Fitting a minibinder to a glycosyltransferase surface

How does a small protein bind a surface where leucines lie among charged side chains and exposed backbone? It has to cover the greasy parts while leaving the polar groups either a partner or access to water. That was the problem posed by this site on a glycosyltransferase from Roseobacteraceae.

The target sequence, possibly a single domain of the enzyme, was: MTVGTIEPRKNHALLLDLWPEIPEADLLICGSRGWENHAVFARLDARPDRVHELPGLSDAQIAGLLRGSAGMLFPSLAEGYGLPPVEAALLGVPVLCNDLPIYREVLGNIPVYADASDRYLWRNKIIEMAAHHRADRDGQGRAAPTFDPPTWETHFNKALTLT

The starting minibinder, 77 residues long, was: GLDVREMARESLGGAYLKLVLIFNDEDGVALVAISKEKNGKREYTYEILPARTEEAREKIIKEELKKFKKMWKELPQ

Predicted structure:
Amino acid sequence: MTVGTIEPRKNHALLLDLWPEIPEADLLICGSRGWENHAVFARLDARPDRVHELPGLSDAQIAGLLRGSAGMLFPSLAEGYGLPPVEAALLGVPVLCNDLPIYREVLGNIPVYADASDRYLWRNKIIEMAAHHRADRDGQGRAAPTFDPPTWETHFNKALTLT
Amino acid sequence: GLDVREMARESLGGAYLKLVLIFNDEDGVALVAISKEKNGKREYTYEILPARTEEAREKIIKEELKKFKKMWKELPQ
Repeated sequence: MTVGTIEPRKNHALLLDLWPEIPEADLLICGSRGWENHAVFARLDARPDRVHELPGLSDAQIAGLLRGSAGMLFPSLAEGYGLPPVEAALLGVPVLCNDLPIYREVLGNIPVYADASDRYLWRNKIIEMAAHHRADRDGQGRAAPTFDPPTWETHFNKALTLT
Repeated sequence: GLDVREMARESLGGAYLKLVLIFNDEDGVALVAISKEKNGKREYTYEILPARTEEAREKIIKEELKKFKKMWKELPQ
């Protein structure tokens, strides 16, 4: 599952490149179309298999989908804050994100990090994430990560209030 | 976990209708997502239904498929 406006820096193109190679997993793209991303829009309008564009969901609907999902995918090339990975971490949902200094500062060891230019690593980590999620449903569970960063919590609460 | 089911139809005239059913075990609900495209306009609607049992899920699938077929017949082709 990925969350946020469909814009170039969010790098939906990476996920759309990979998804034909991802066996039996659905991609939920939870966001409205943004600016200057016509190549991605054309690919979404081609209606790729197992890819679902879900714009205009409420925060409660997004949180519900996150809780049930195999994890948050956030291949963003640049972020000021990266709220969606923080939201997923607070819900105890696995996170796979681009290796950015801001994410390491805010989220520490909670996410799996993969450089967005390494498509093979991203593909393999998505497949692993889906496999771990299936194992958890079958009673092979792993504990949700403990998440208690006092500094970013202040910033995160402020951002949630503004949204 | 999430269990995702989908159905879609499109016409040569560019009409498009998609149904996505997302069964959420954690919340015991189904998200019903309907998207349609007509005259270049895209429209998305969402509904939440109780779906705690297999019987409830099967009923939702049947009823939403009936709604889908009716909506398709009502879309201008």

All structures and outcomes here were computed by prediction rather than measured, and real binding may differ.

The binder faced the target with four strands. Its L2, I22 and L31 gathered around target L65, while its Y44 and Y46 lay against target P55. Salt bridges reached target D45, R47 and R67. Each trial mutated the best design so far, which I will call the template.

Trial 1 introduced L2E and V4P, and the binder became a far weaker one in the prediction. In the template, binder L2 touched target L65, G68 and S69 and shared a backbone hydrogen bond with G68, while binder V4 rested on target D26 and H52. The variant could not be placed reliably. A charge beside leucine or a proline within the first strand could each have been responsible.

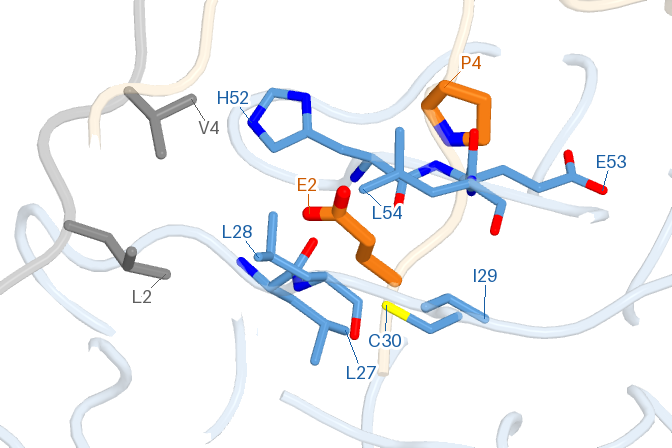
L2E and V4P are overlaid on the template pose near target L28, H52 and L54, with old side chains gray, new ones orange and target residues blue. The close-ups each come from a single predicted structure, whose polar contacts are dashed; the description keeps to bonds found in a majority of the models.

Carrying V4E and A33V in trial 2, the binder formed a predicted interaction far weaker than the template's. Binder A33, on the third strand, had only grazed target L54, and no dependable arrangement emerged after the mutations. Glutamate may have been repelled by target D26, though the extra bulk at binder position 33 could also have mattered.

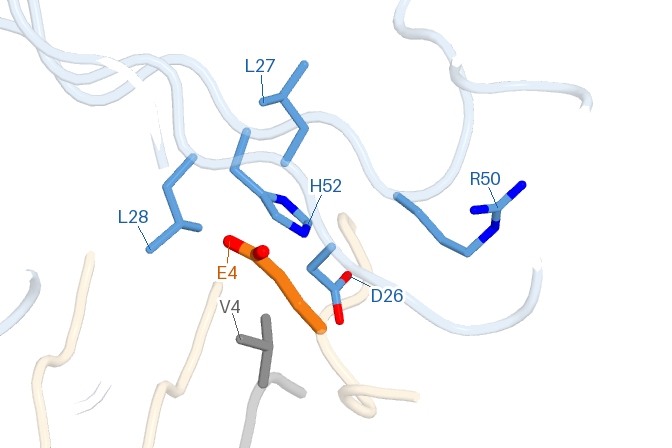
V4E is overlaid on the template pose beside target D26, R50 and H52.

In trial 3, computed binding strength for the L2Y variant seemed lower than for the template. Tyrosine kept leucine's neighbours, reached target L28 and hydrogen bonded to the backbone of target L65. However, the backbone bond to target G68 disappeared, suggesting that the ring fitted at the expense of the main chain.

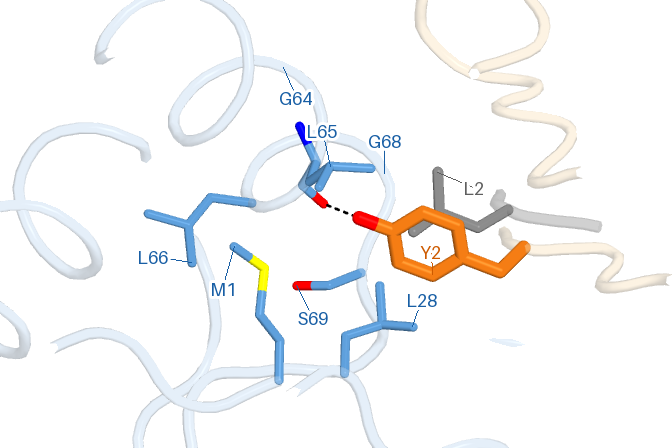
L2Y is shown among target L28, L65, G68 and S69.

Predicted binding under L2I and D27V, in trial 4, was impaired. Isoleucine retained leucine's contacts, backbone bond included. In a binder loop, valine traded the aspartate's salt bridge with target R67 for contact with target G64. The lost charge pair was a plausible cause, although neither mutation was tested alone.

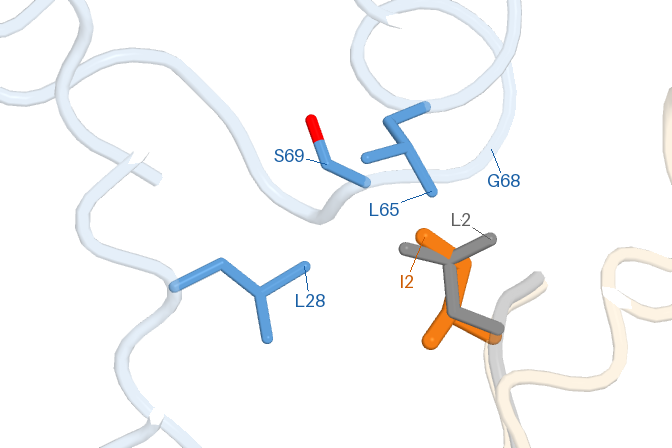
L2I is shown beside target L28, L65, G68 and S69.

With L31H in trial 5, the binder's modelled hold was about unchanged. Histidine, on the third strand, still lay against target L65, but the binder shifted. Its Y46 and I48 gained contact with target Q61, while its E26 left target G68, its Y46 left target L54, and its D27 lost the bridge to target R67. Gains and losses may have cancelled, and the mutation was not kept.

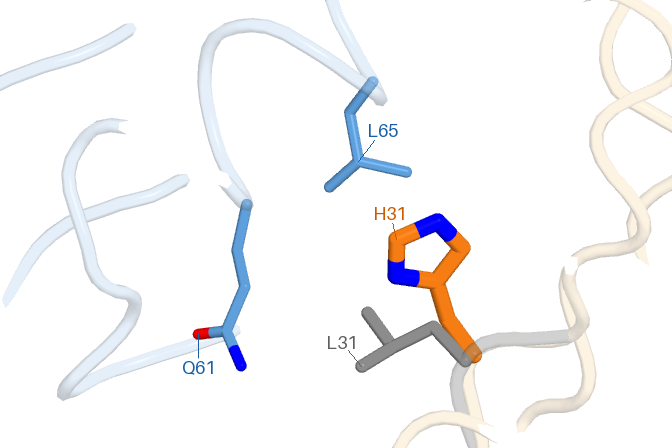
L31H is shown near target Q61 and L65, with the old binder overlaid on the new pose.

Once V4R was introduced in trial 6, the binder was predicted to become far weaker. Valine's contacts with target D26 and H52 gave way to an uncertain placement. Arginine might have seemed a natural partner for that aspartate, so I infer that a compact, strand-favouring side chain mattered more here than charge.

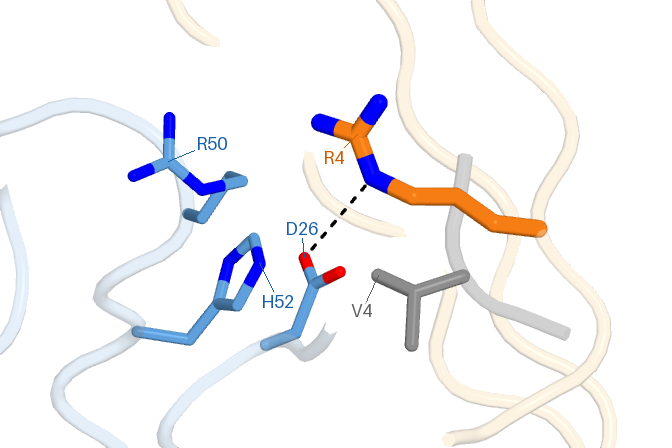
V4R is shown with target D26, R50 and H52.

Carrying Y16F and Y46A in trial 7, the binder formed a much weaker computed interaction than the template, with no trustworthy pose. Binder Y16, on the second strand, had leaned on target R47. Binder Y46, on the fourth, had covered target L54, P55 and L57 and hydrogen bonded to the P55 backbone. Losing that whole ring probably cost more than losing the Y16 hydroxyl, but the trial could not separate them.

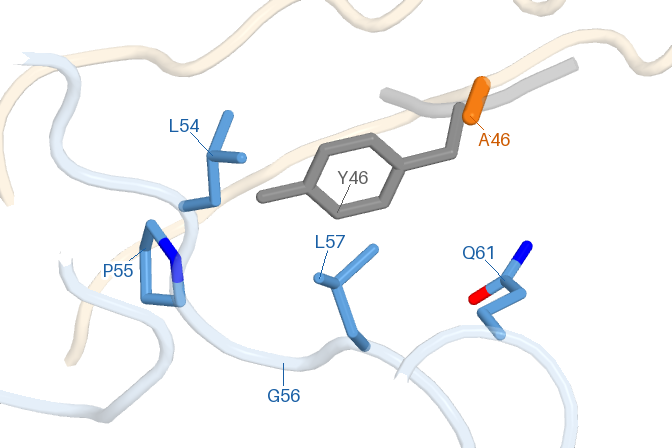
Y46A is overlaid on the template pose beside target L54, P55 and L57.

In trial 8, predicted binding strength for the L2V variant seemed far lower than for the template. No convincing complex remained. Valine is hydrophobic too, but it is shorter and branches closer to the backbone, so it may have lacked the reach to fill the space by target L65, G68 and S69.

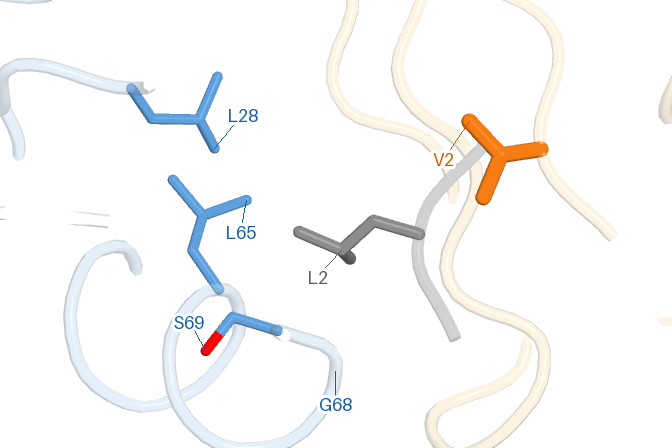
L2V is overlaid on the template pose near target L65, G68 and S69.

Modelled binding under K18M, in trial 9, was roughly preserved. From the second strand, lysine had hydrogen bonded to target H52 and the backbone of target V51, whereas methionine made no lasting contact. Perhaps those bonds barely repaid the cost of taking water from a charged group. The template kept its lysine.

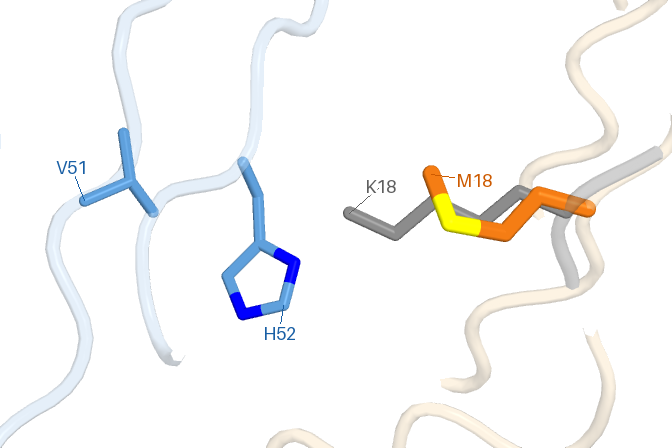
K18M is shown beside target V51 and H52.

With D27R in trial 10, the binder's predicted hold loosened. The salt bridge to target R67 was replaced by two positive charges close together. Alongside trial 4, this suggested that the loop benefited from an acid facing that arginine.

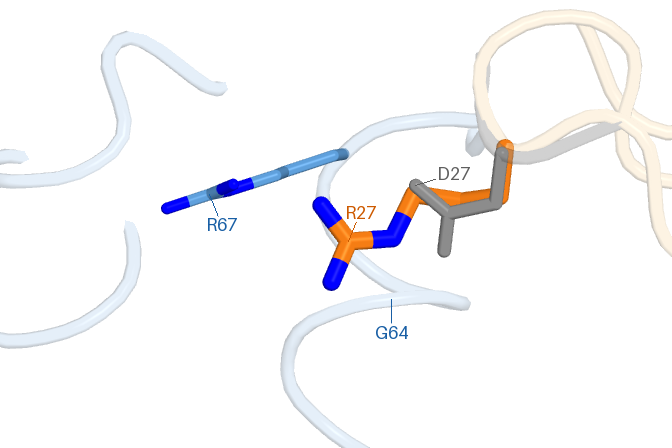
D27R is shown near target G64 and R67, with the old binder overlaid on the new pose.

Trial 11 introduced L2T and E26D, and the modelled binder became far weaker. Its position on the target was left unresolved. Binder E26, in the loop, had lain along target R67 and G68, so both mutations shortened side chains that met G68. Threonine resembles valine in shape and may have shared its problem, though the aspartate could have contributed.

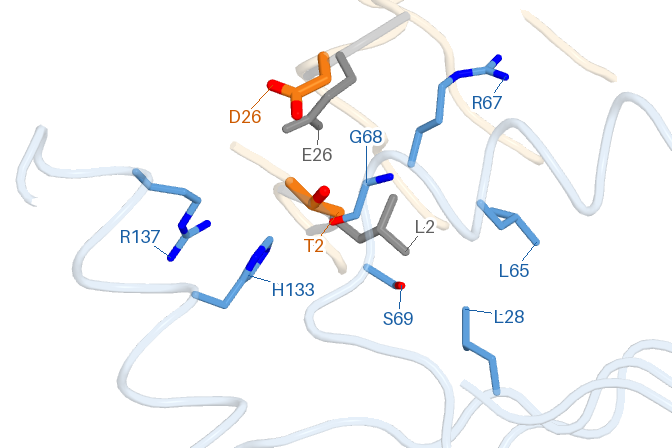
L2T and E26D are overlaid on the template pose near target L65, R67, G68 and S69.

Carrying E10K in trial 12, the binder formed an interaction expected to be far weaker than the template's. The first-strand glutamate had paired with target R47, and the lysine variant found no reliable placement. Repulsion from that arginine was a likely explanation.

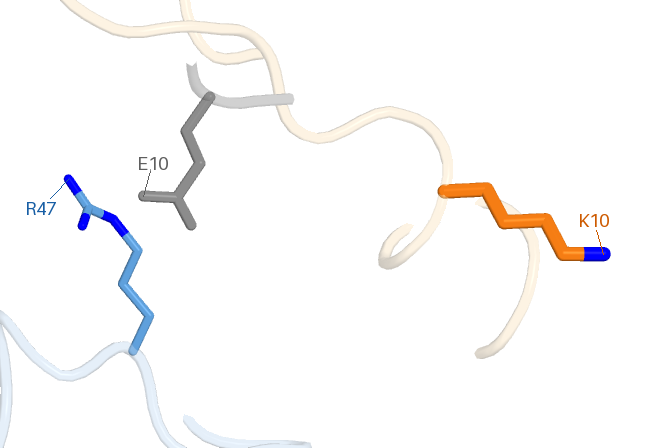
E10K is overlaid on the template pose beside target R47.

In trial 13, computed binding strength for the variant with V4Q and Y46L seemed far lower than for the template. The binder sat differently altogether. Its Q4 hydrogen bonded to target Q61, and its L46 lay on target L65, G68 and S69, where binder L2 had been. These new contacts apparently made a poor substitute for the original arrangement.

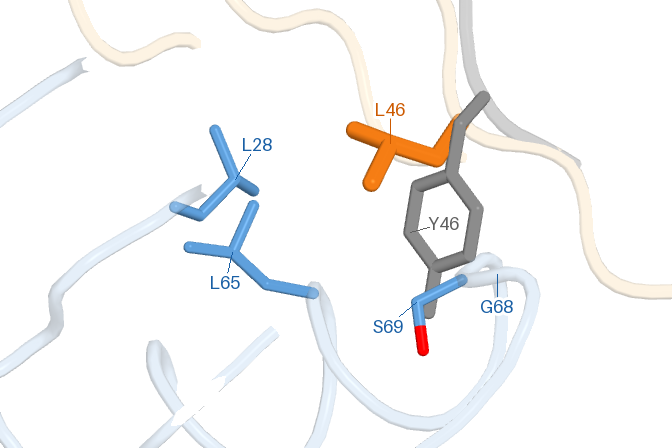
Y46L is shown near target L65, G68 and S69, with the old binder overlaid on the new pose.

Predicted binding under I34V and I48T, in trial 14, was greatly improved. Binder position 34, on the third strand, had no persistent target contact before or after, and position 48, on the fourth, only brushed target Q61 in either form. Elsewhere, binder L31 gained contact with Q61, and binder E37 came near the like-charged target D45. These small changes did not explain so large a gain, and neither mutation could be credited alone. Both were carried forward into the new template.

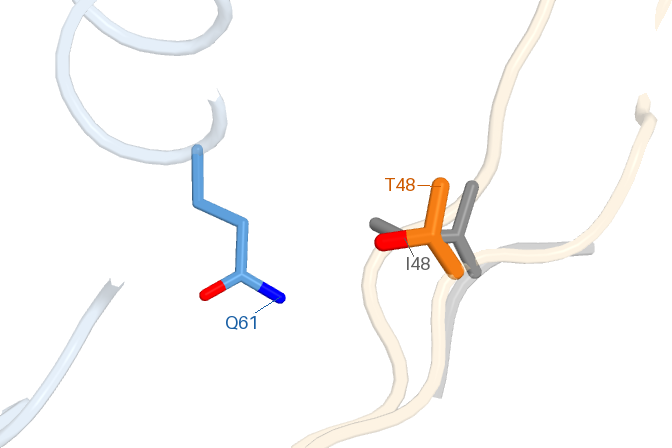
I48T is shown beside target Q61.

With L2F and Y46I in trial 15, the computed hold loosened greatly relative to that new template. Both side chains kept their packing partners, and phenylalanine added target L28, but the hydrogen bonds to the target backbone at G68 and P55 vanished. Among other changes, binder Y44 gained a bond to target E53, while binder I22 left target L65. Hydrophobic contact apparently could not replace the original fit.

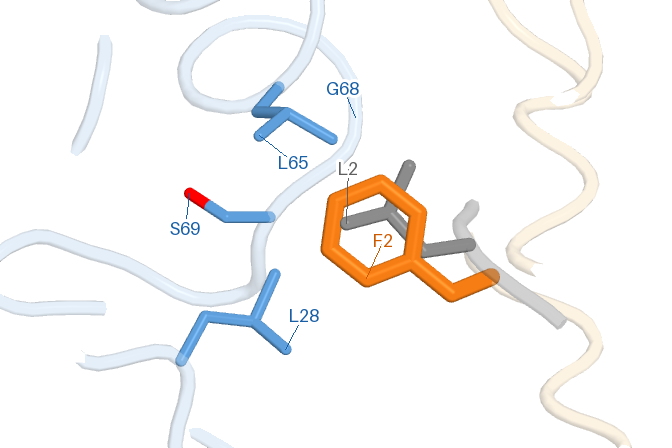
L2F is shown among target L28, L65, G68 and S69.

Once I22K and Y44N were introduced in trial 16, the binder was predicted to become much weaker. Lysine, on the second strand, still touched target L28 and L65 and added a bond to the backbone of target G68. Asparagine still met target P55. Yet the binder shifted, and its L2 lost both L65 and G68, including the backbone bond. The lysine may have displaced L2, though the missing tyrosine ring could also have mattered.

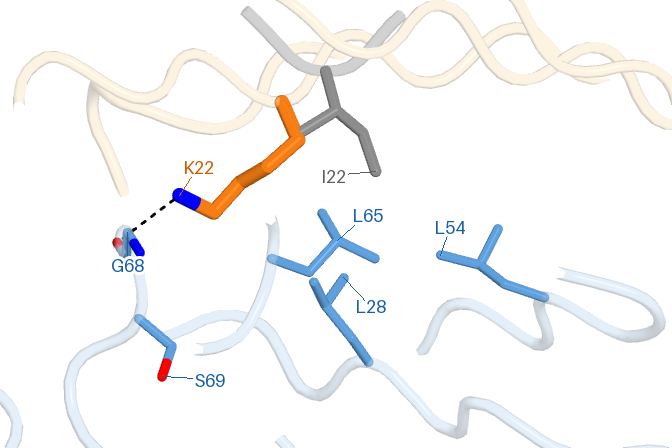
I22K is shown among target L28, L54, L65 and G68.

Carrying E6N and Y46L in trial 17, the binder formed a far weaker modelled interaction than the template. Asparagine preserved the first strand's contact with target H52. Leucine kept only target L57, giving up L54, P55 and the hydrogen bond. The pose shifted, with binder E26 leaving target R67 and G68 and binder L31 leaving target Q61. This again pointed to Y46, although it was never mutated alone.

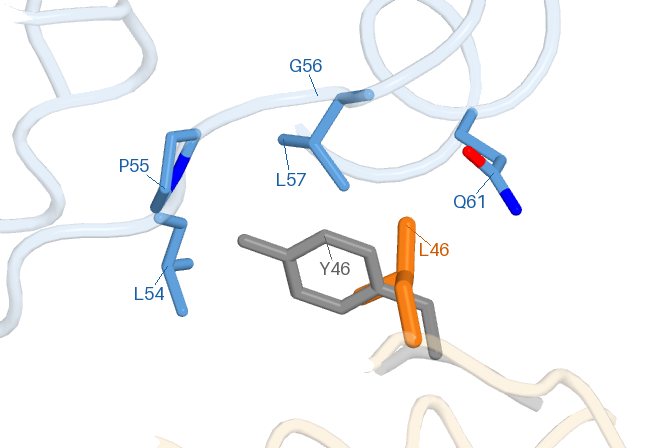
Y46L is shown beside target L54, P55, L57 and Q61.

In trial 18, predicted binding strength for the P76S variant seemed higher than for the template. Neither residue, at the end of the binder's helix, made sustained contact with the target, and binder E6 lost its contact with target H52. The contacts did not account for the gain, though serine may have let the helix end settle more easily. The mutation was kept.

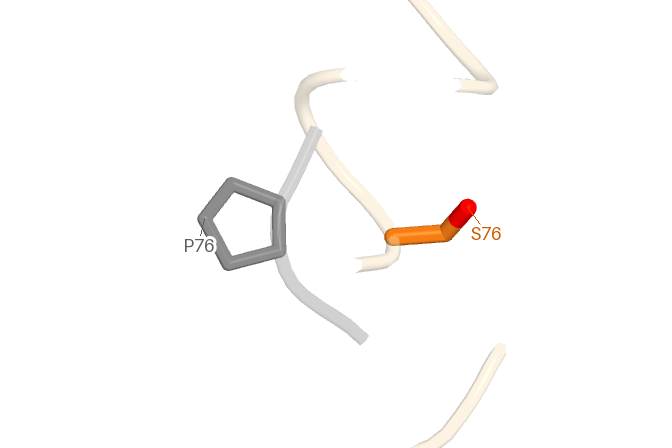
P76S is shown with the old binder overlaid on the new pose and no target residue close enough to draw.

The best design overall thus carried I34V, I48T and P76S. It was predicted to bind far better than the starting design, and its interface was modelled with confidence.

Its sequence was: GLDVREMARESLGGAYLKLVLIFNDEDGVALVAVSKEKNGKREYTYETLPARTEEAREKIIKEELKKFKKMWKELSQ

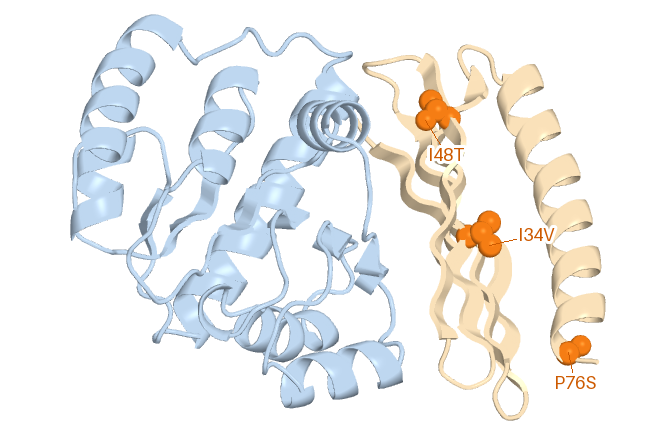
The whole final complex is shown with the target pale blue, the binder pale orange, and the I34V, I48T and P76S side chains as orange spheres.

So what did this target want? Around target L28, L65 and G68, the predictions favoured leucine at binder position 2 with its backbone bond intact, supported by a compact V4 and a hydrophobic I22. At target P55 they favoured binder Y46, offering both a ring and a hydrogen bond, with Y44 alongside. The evidence for positions 22, 44 and 46 came only from paired mutations. Binder positions 18 and 31 each tolerated the one replacement tried.

The predictions also favoured an acid at binder position 27, facing target R67, and glutamate over lysine at position 10, although in the final complex it was binder E37 that bridged to target R47. They argued against reversing the charges at binder positions 10 and 27, shortening or enlarging L2, putting a charge at position 4, or removing the tyrosine at 46. The predicted gains came from leaving those residues in place and making modest changes at the edge of the interface or away from it.